# Exploring a nanobody's interface with an SMI1/KNR4 family protein

The surface this nanobody covers is rich in acidic side chains, with aromatic and aliphatic residues set among them. It spans a helical stretch, neighbouring strands and several loops of the target, an SMI1/KNR4 family protein from an unclassified Ruminococcus.

Target sequence: MNIAEKYMTDMELNEPSNPLEINKTEDKLKIKFPEQYKKFLLSHNGAEGSIGENSYLVIWSIEDIISLNEEYGVFEFTPEILYFGSDGGDMAYAFDRRNSAVKIVEIPFESISVNDAVTLSDDFDDFIKLIYNR

Starting nanobody: EVQLVESGGGLVQAGGSLRLSCAASGRTSIIITMGWFRQAPGKERTFVARILWKIGSTYYADSVKGRFTISRDNAKNTVYLQMNSLKPEDTAIYYCAAETYSALKGITTYWGQGTQVTVSS

Structure prediction before any mutation:
Amino acid sequence: MNIAEKYMTDMELNEPSNPLEINKTEDKLKIKFPEQYKKFLLSHNGAEGSIGENSYLVIWSIEDIISLNEEYGVFEFTPEILYFGSDGGDMAYAFDRRNSAVKIVEIPFESISVNDAVTLSDDFDDFIKLIYNR
Amino acid sequence: EVQLVESGGGLVQAGGSLRLSCAASGRTSIIITMGWFRQAPGKERTFVARILWKIGSTYYADSVKGRFTISRDNAKNTVYLQMNSLKPEDTAIYYCAAETYSALKGITTYWGQGTQVTVSS
Repeated sequence: MNIAEKYMTDMELNEPSNPLEINKTEDKLKIKFPEQYKKFLLSHNGAEGSIGENSYLVIWSIEDIISLNEEYGVFEFTPEILYFGSDGGDMAYAFDRRNSAVKIVEIPFESISVNDAVTLSDDFDDFIKLIYNR
Repeated sequence: EVQLVESGGGLVQAGGSLRLSCAASGRTSIIITMGWFRQAPGKERTFVARILWKIGSTYYADSVKGRFTISRDNAKNTVYLQMNSLKPEDTAIYYCAAETYSALKGITTYWGQGTQVTVSS
């Protein structure tokens, strides 16, 4: 049973992404997405809904990531990270590219400093499990 | 499912001032940016100003820089456009716009009905 079948049963899950779009986005952004995240997008190009008992989760579609990061001010103010989703409210979920291995962090959308980021996990599947169990 | 209602338009002499308001309602938690566009008679709708909703950064068309100020009141889900030193060239219908995101719809723009601004010489 994959991560979506186990933890994301109450969410709306989009259709699969195009692997060429994922690769193109990695090239434009100069980032290596976590393999588990790319696997997720190849099955579901975005998702939104309730997760676990206490949480809401939004995972952005790959074709919208660049535009949304621009519109949230990431490239101007916190370029060391890249948003890929949110809690549906004030908290962004992001890839932290300050180190060689990309980690997953949370940060308020209103933040202009990466020092406000809090590390959540080392990979995507553990991130999903963490949000589910909150 | 965001609704936008503009107010504050009217007739004003050149050199005067107006303040436009735009109240957002509905699912306002998904708003990314808000802004103003305008459409002069016989012309295309053009960008005036926008504000990044969470950070508050502002951006202006060159034609209005120094004369117009966009601001927000997050508690009221309202954006304002303070228009000073108005010129006849500013005569247009002014439209409020909001950009939103949801996983199913992607990036979506919602528009208000528009409010007329007329600047007489």

Every structure and change in binding described here is computed rather than measured. Numbering is sequential along each chain and follows no antibody scheme.

All three of the binder's variable loops take part. R27 in CDR1 forms a salt bridge with target E48, CDR2 reaches target F77, D90 and F109, and CDR3 lies across target A47, W60 and L68. Each trial mutates the parent sequence, meaning the best design so far, and is compared with it.

## K54->L

Does K54->L strengthen or weaken the complex? It is predicted to weaken it greatly, so the parent sequence stands.

In CDR2, K54 rests against target Y72 and F109 and forms a salt bridge with D90. Leucine touches target F109 and E110 but gives up Y72 and the salt bridge. Lysine probably suits this spot because it offers both a hydrocarbon stem for the rings and a positive tip for the acid.

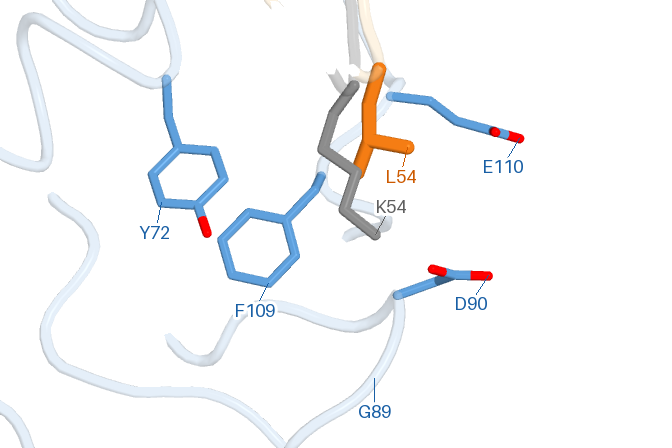
Binder K54->L is shown with the old side chain in gray, the new one in orange, and target residues including Y72, D90 and F109 in blue. The close-ups each come from a single predicted structure, whose polar contacts are dashed; the discussion ignores those that don't recur across predictions.

## I107->G

What is the verdict on I107->G? It is predicted to be detrimental, and isoleucine stays.

This CDR3 side chain lies against target D64 and L68, whereas glycine makes no lasting contact. Binder Y101 gains a hydrogen bond to target D64, but packing against target E48, V58 and E71 thins elsewhere. Removing the side chain may both uncover the helix and loosen the loop.

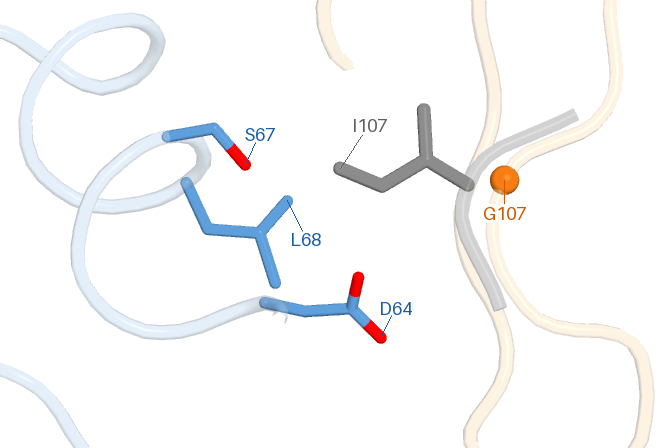
Binder I107->G is shown beside target D64, S67 and L68.

## I55->V and L104->F

Do I55->V and L104->F reduce the binder's affinity? No, predicted affinity increases, and both enter the parent sequence.

In CDR2, the smaller valine keeps the hydrophobic contacts with target F77 and I112 while letting go of G73 and E110. In CDR3, phenylalanine lies against target E12, as leucine does. Binder S57 also gains a hydrogen bond to target E76. Because the mutations arrive together, neither can be credited alone.

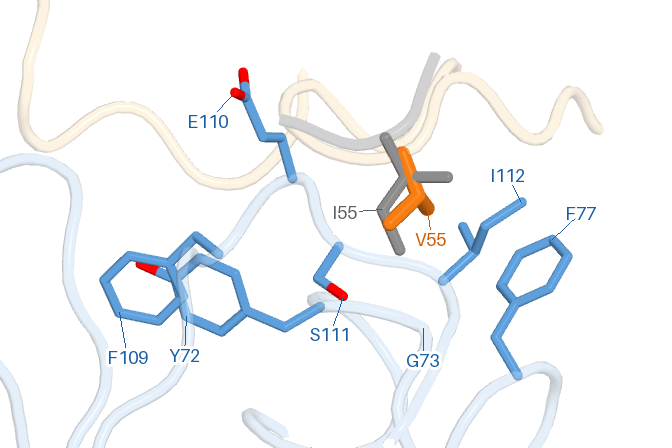
Binder I55->V is shown with target G73, F77, E110 and I112.

## Y101->V

Does Y101->V make the complex stronger or weaker? The prediction is weaker, and the mutation is dropped.

Y101 in CDR3 spans target V58, W60, D64 and L68 and hydrogen bonds to the backbone of S61. Valine reaches only L68. Binder F104 picks up target L13 and A47, apparently too little to replace the ring and its hydroxyl.

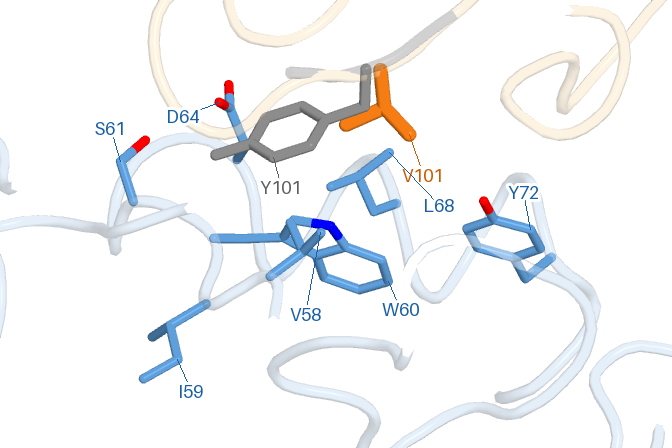
Binder Y101->V is shown among target V58, W60, S61, D64 and L68.

## Y101->I

How does Y101->I fare? It is computed to be highly detrimental, so tyrosine remains.

Isoleucine touches target W60 and L68 but misses V58, D64 and the S61 backbone. Elsewhere, binder S29 gains a hydrogen bond to target G88 and binder S57 loses its bond to target E76. Hydrophobic character alone seems insufficient here, though the contacts do not clearly explain why isoleucine does worse than valine.

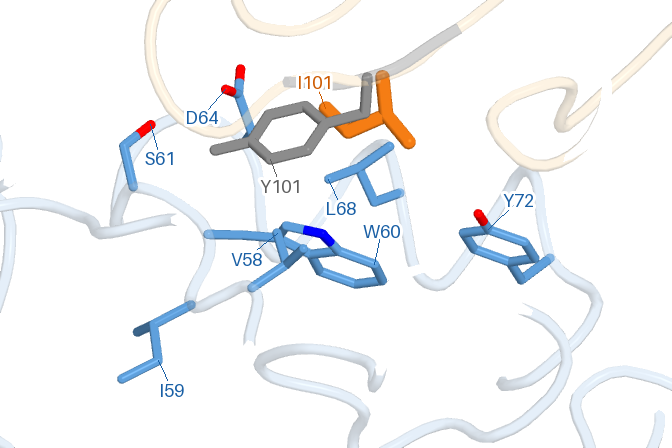
Binder Y101->I is shown among target V58, W60, S61 and L68.

## S102->P

Does S102->P lower affinity for the target? Yes, predicted affinity falls sharply, and serine is kept.

Serine at this CDR3 position only grazes target E48, and proline only grazes E48 and V58. The larger changes lie elsewhere: despite some new contacts, the backbone hydrogen bond from binder A103 to target N14 disappears, and CDR2 loses contacts with target E76 and I112. Proline restricts the backbone and may force the loop into a less suitable shape.

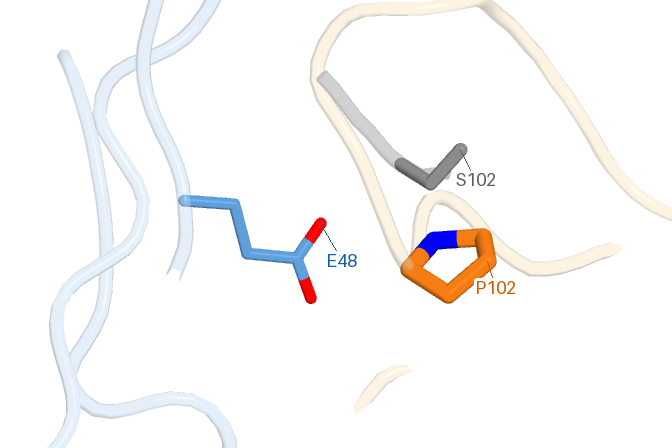
Binder S102->P is shown near target E48.

## V55->T and Y101->H

Do V55->T and Y101->H strengthen or weaken the complex? They weaken it greatly in the prediction, and neither is retained.

In the parent sequence, V55 meets target F77 and I112, and Y101 covers the patch around target W60. Threonine adds polarity to the former site, while histidine shortens the ring at the latter. The mutant cannot be placed reliably on the target, so its contacts are unknown.

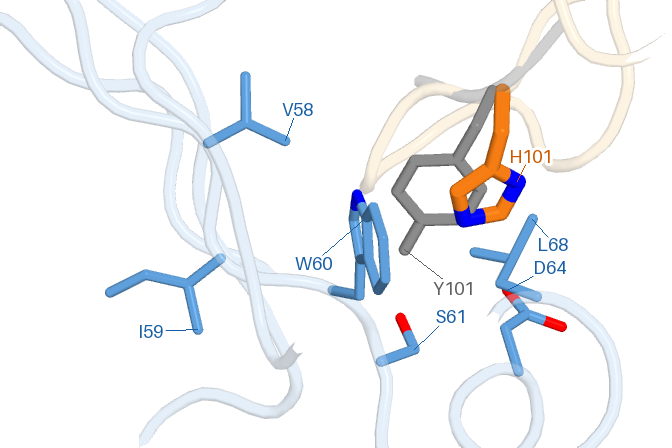
Binder Y101->H is shown with target V58, W60, S61 and D64.

## I32->A

What is the verdict on I32->A? It is predicted to be beneficial, and A32 joins V55 and F104 in the parent sequence.

Going into this trial, I32 in CDR1 contacts target E71 and Y72. Alanine keeps only Y72, while binder S29 gains a hydrogen bond to the backbone of target G88. The smaller side chain may let the loop settle more comfortably, or spare the charged E71 a bulky hydrophobic neighbour.

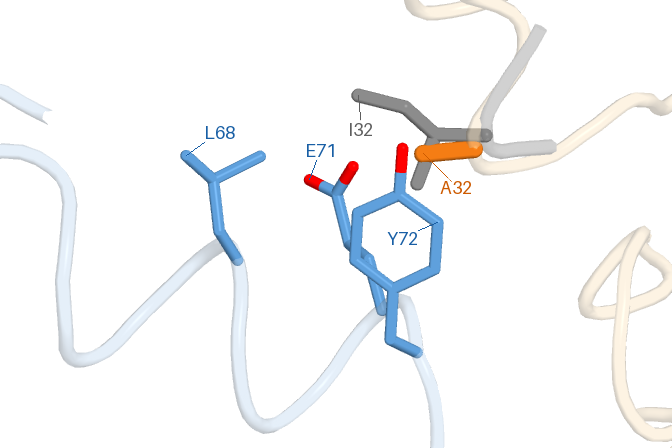
Binder I32->A is shown beside target L68, E71 and Y72.

## Y101->I with A32 in place

Does Y101->I reduce the affinity of this new parent sequence? Yes, modelled affinity drops steeply, and the mutation is again discarded.

Of tyrosine's partners, isoleucine retains only target L68. Binder A103 also loses its backbone hydrogen bonds to target N14 and E48, suggesting that tyrosine helps position the adjoining stretch of CDR3.

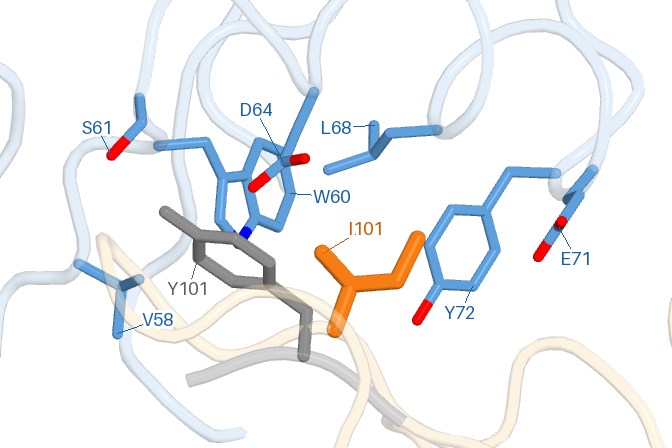
Binder Y101->I is shown with target W60, D64, L68 and Y72.

## L52->M

Does L52->M tighten or loosen the complex? It is expected to loosen it considerably, so leucine stays.

L52 in CDR2 sits against target E71. Methionine is also hydrophobic, but it is longer, unbranched and more flexible, so shape may matter here. No dependable bound arrangement emerges for the mutant, which leaves the cause uncertain.

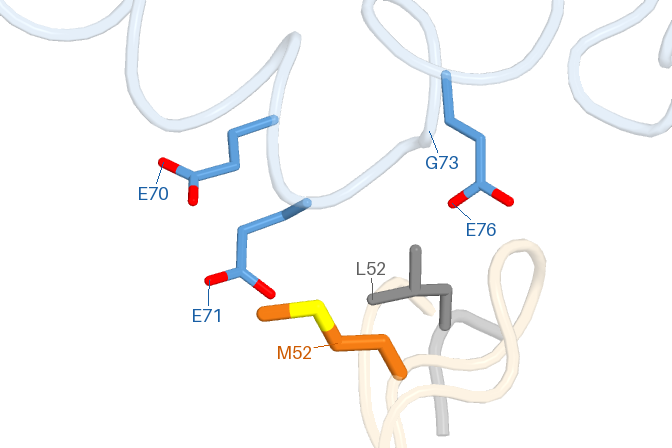
Binder L52->M is shown near target E70, E71, G73 and E76.

## I31->R

How does I31->R fare? It is predicted to be strongly detrimental and is set aside.

Either side chain only brushes target Y72, but the surrounding CDR1 contacts rearrange. Binder S29 switches its hydrogen bond from target G88 to D90, and binder I30 engages target Y72 and G89. Meanwhile, the salt bridges from binder R27 to target E48 and from binder K54 to target D90 vanish. Adding positive charge near an acidic surface can evidently disturb existing charge pairs without making a new one.

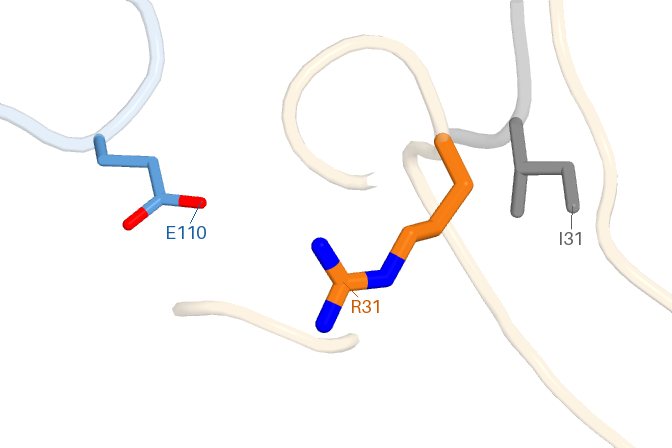
Binder I31->R is shown with target E110.

## Y101->H

Does Y101->H on its own reduce affinity? Yes, computed affinity decreases greatly, and tyrosine is retained.

Histidine contacts target W60, L68 and Y72 and hydrogen bonds to W60 and Y72. However, it leaves target V58, D64 and the S61 backbone, and binder I107 also parts from D64. New hydrogen bonds do not seem to compensate for tyrosine's longer reach.

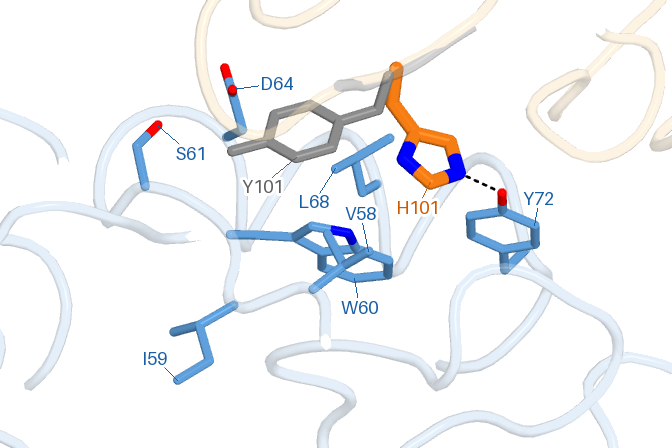
Binder Y101->H is shown among target W60, S61, L68 and Y72.

## Y101->N

Does Y101->N strengthen or weaken the complex? The modelled complex is much weaker, leaving the parent sequence unchanged.

Asparagine touches target W60 and L68 and hydrogen bonds to Y72, but like histidine it misses V58, D64 and S61. Binder A103 also loses its hold on target E48. A small polar group appears unable to fill the aromatic ring's place.

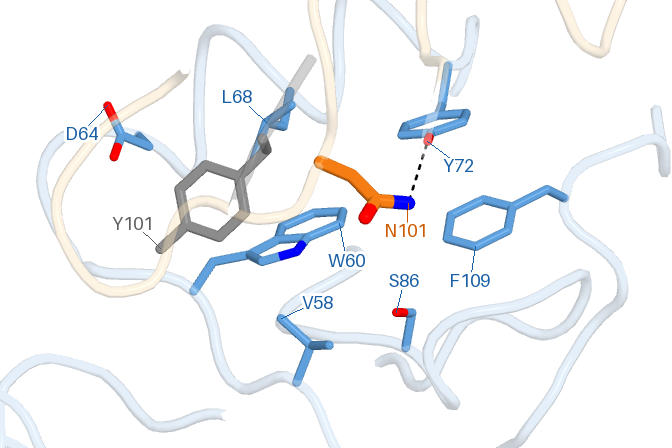
Binder Y101->N is shown with target V58, W60, L68 and Y72.

## Y101->M

What is the verdict on Y101->M? The prediction is severely detrimental, and it is not adopted.

Despite its length, methionine keeps only target W60 and L68, and it has no hydroxyl to offer S61. Binder A103 loses its backbone bonds to target N14 and E48. A flexible chain seems a poor substitute for a flat ring with a polar tip.

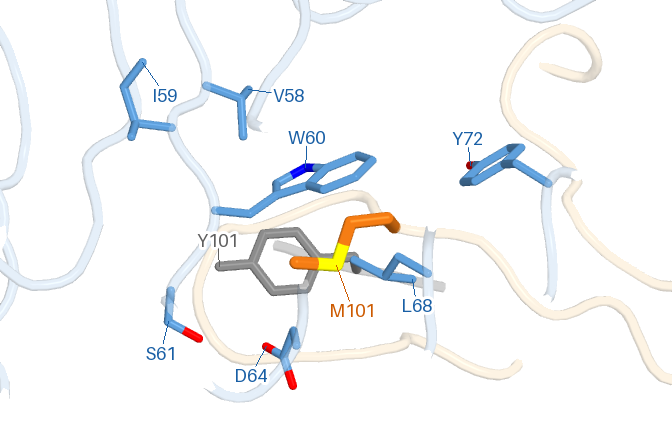
Binder Y101->M is shown among target V58, W60, S61 and L68.

## A103->Q

Does A103->Q cost the binder affinity? Yes, predicted affinity decreases, so alanine remains.

A103 in CDR3 nestles against target A47 and E48, with its backbone hydrogen bonded to N14 and E48. Glutamine preserves most of this, but touches N14 without the hydrogen bond. A small side chain probably lets the backbone approach at a better angle.

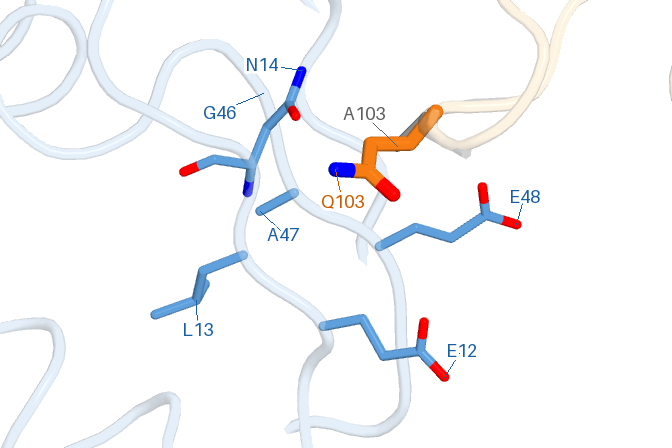
Binder A103->Q is shown beside target N14, A47 and E48.

## K54->L and I107->H

Do K54->L and I107->H make the complex stronger or weaker? It is predicted to be far weaker, and both are dropped.

Leucine removes the charge that pairs with target D90, while histidine puts a polar ring where isoleucine meets target D64 and L68. The mutant's placement is too uncertain to read contacts from. K54->L alone fares badly in the starting design, so the share due to I107->H is unknown.

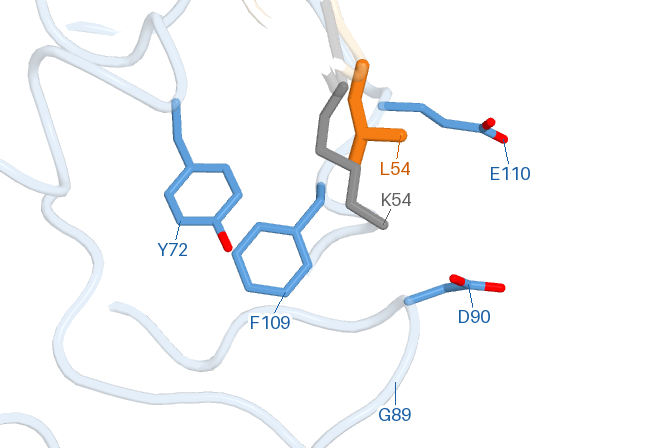
Binder K54->L is shown with target Y72, D90, F109 and E110.

## I30->S

How does I30->S fare? It is predicted to be roughly neutral, and the parent sequence keeps isoleucine.

Both residues at this CDR1 position only skim target Y72. With so little contact, exchanging a hydrophobic side chain for a small polar one seems to matter little.

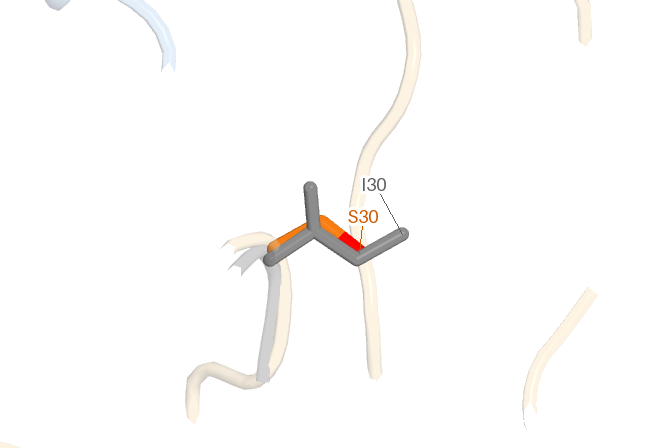
Binder I30->S is shown with no target residue near enough to draw.

## S57->Q and Y101->T

Do S57->Q and Y101->T reduce affinity? Yes, expected affinity falls a long way, and neither is carried forward.

In CDR2, glutamine trades serine's hydrogen bond to target E76 for contact with F77. Threonine touches target L68 and Y72 and hydrogen bonds to Y72, abandoning tyrosine's other partners. The backbone of binder A103 moves its bonds from target N14 and E48 to S61, suggesting a displaced CDR3. The other Y101 trials make threonine a likely contributor, but this trial cannot separate the mutations.

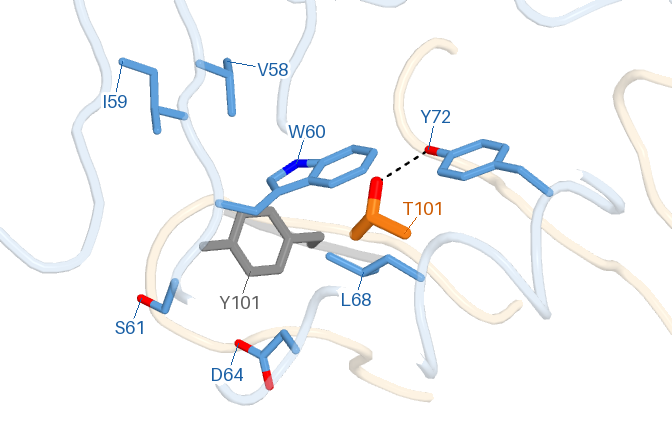
Binder Y101->T is shown among target W60, S61, L68 and Y72.

## The design with I32->A, I55->V and L104->F

The best design overall carries these three mutations. It is predicted to bind far better than the starting nanobody, and its interface is modelled with confidence.

Final sequence: EVQLVESGGGLVQAGGSLRLSCAASGRTSIIATMGWFRQAPGKERTFVARILWKVGSTYYADSVKGRFTISRDNAKNTVYLQMNSLKPEDTAIYYCAAETYSAFKGITTYWGQGTQVTVSS

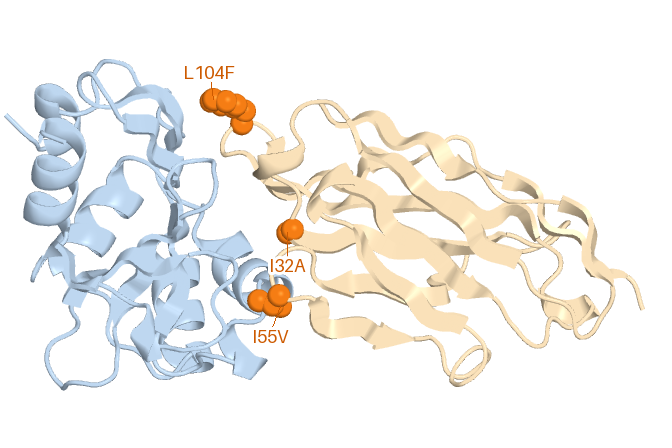
The whole final complex is shown with the target in pale blue, the binder in pale orange, and binder A32, V55 and F104 as orange spheres.

## What this target wants from a binder

The predictions most consistently favor tyrosine at binder position 101, covering target V58, W60, D64 and L68 and bonding to the S61 backbone. Every replacement tried, whether aliphatic, polar or a smaller ring, fares worse. Around it in CDR3, they favor serine over proline at 102, a small alanine at 103 with its backbone bonded to target N14 and E48, and isoleucine at 107 against the helix.

In CDR2, they favor leucine at 52 and lysine at 54, which serves both the target's aromatic rings and D90. V55 is favored as a pair with F104 in CDR3, accompanied by a hydrogen bond from binder S57 to target E76. In CDR1, alanine is preferred to isoleucine at 32 and position 30 tolerates serine, while R27 and S29 supply polar links to target E48 and G88.

The changes to avoid, by these predictions, are replacing Y101, removing the charge at 54, stripping the side chain from 107, and introducing arginine at 31, methionine at 52, proline at 102 or glutamine at 103. Acidic as this surface is, the models favor well-placed charge and closely fitting side chains over simply adding a positive residue.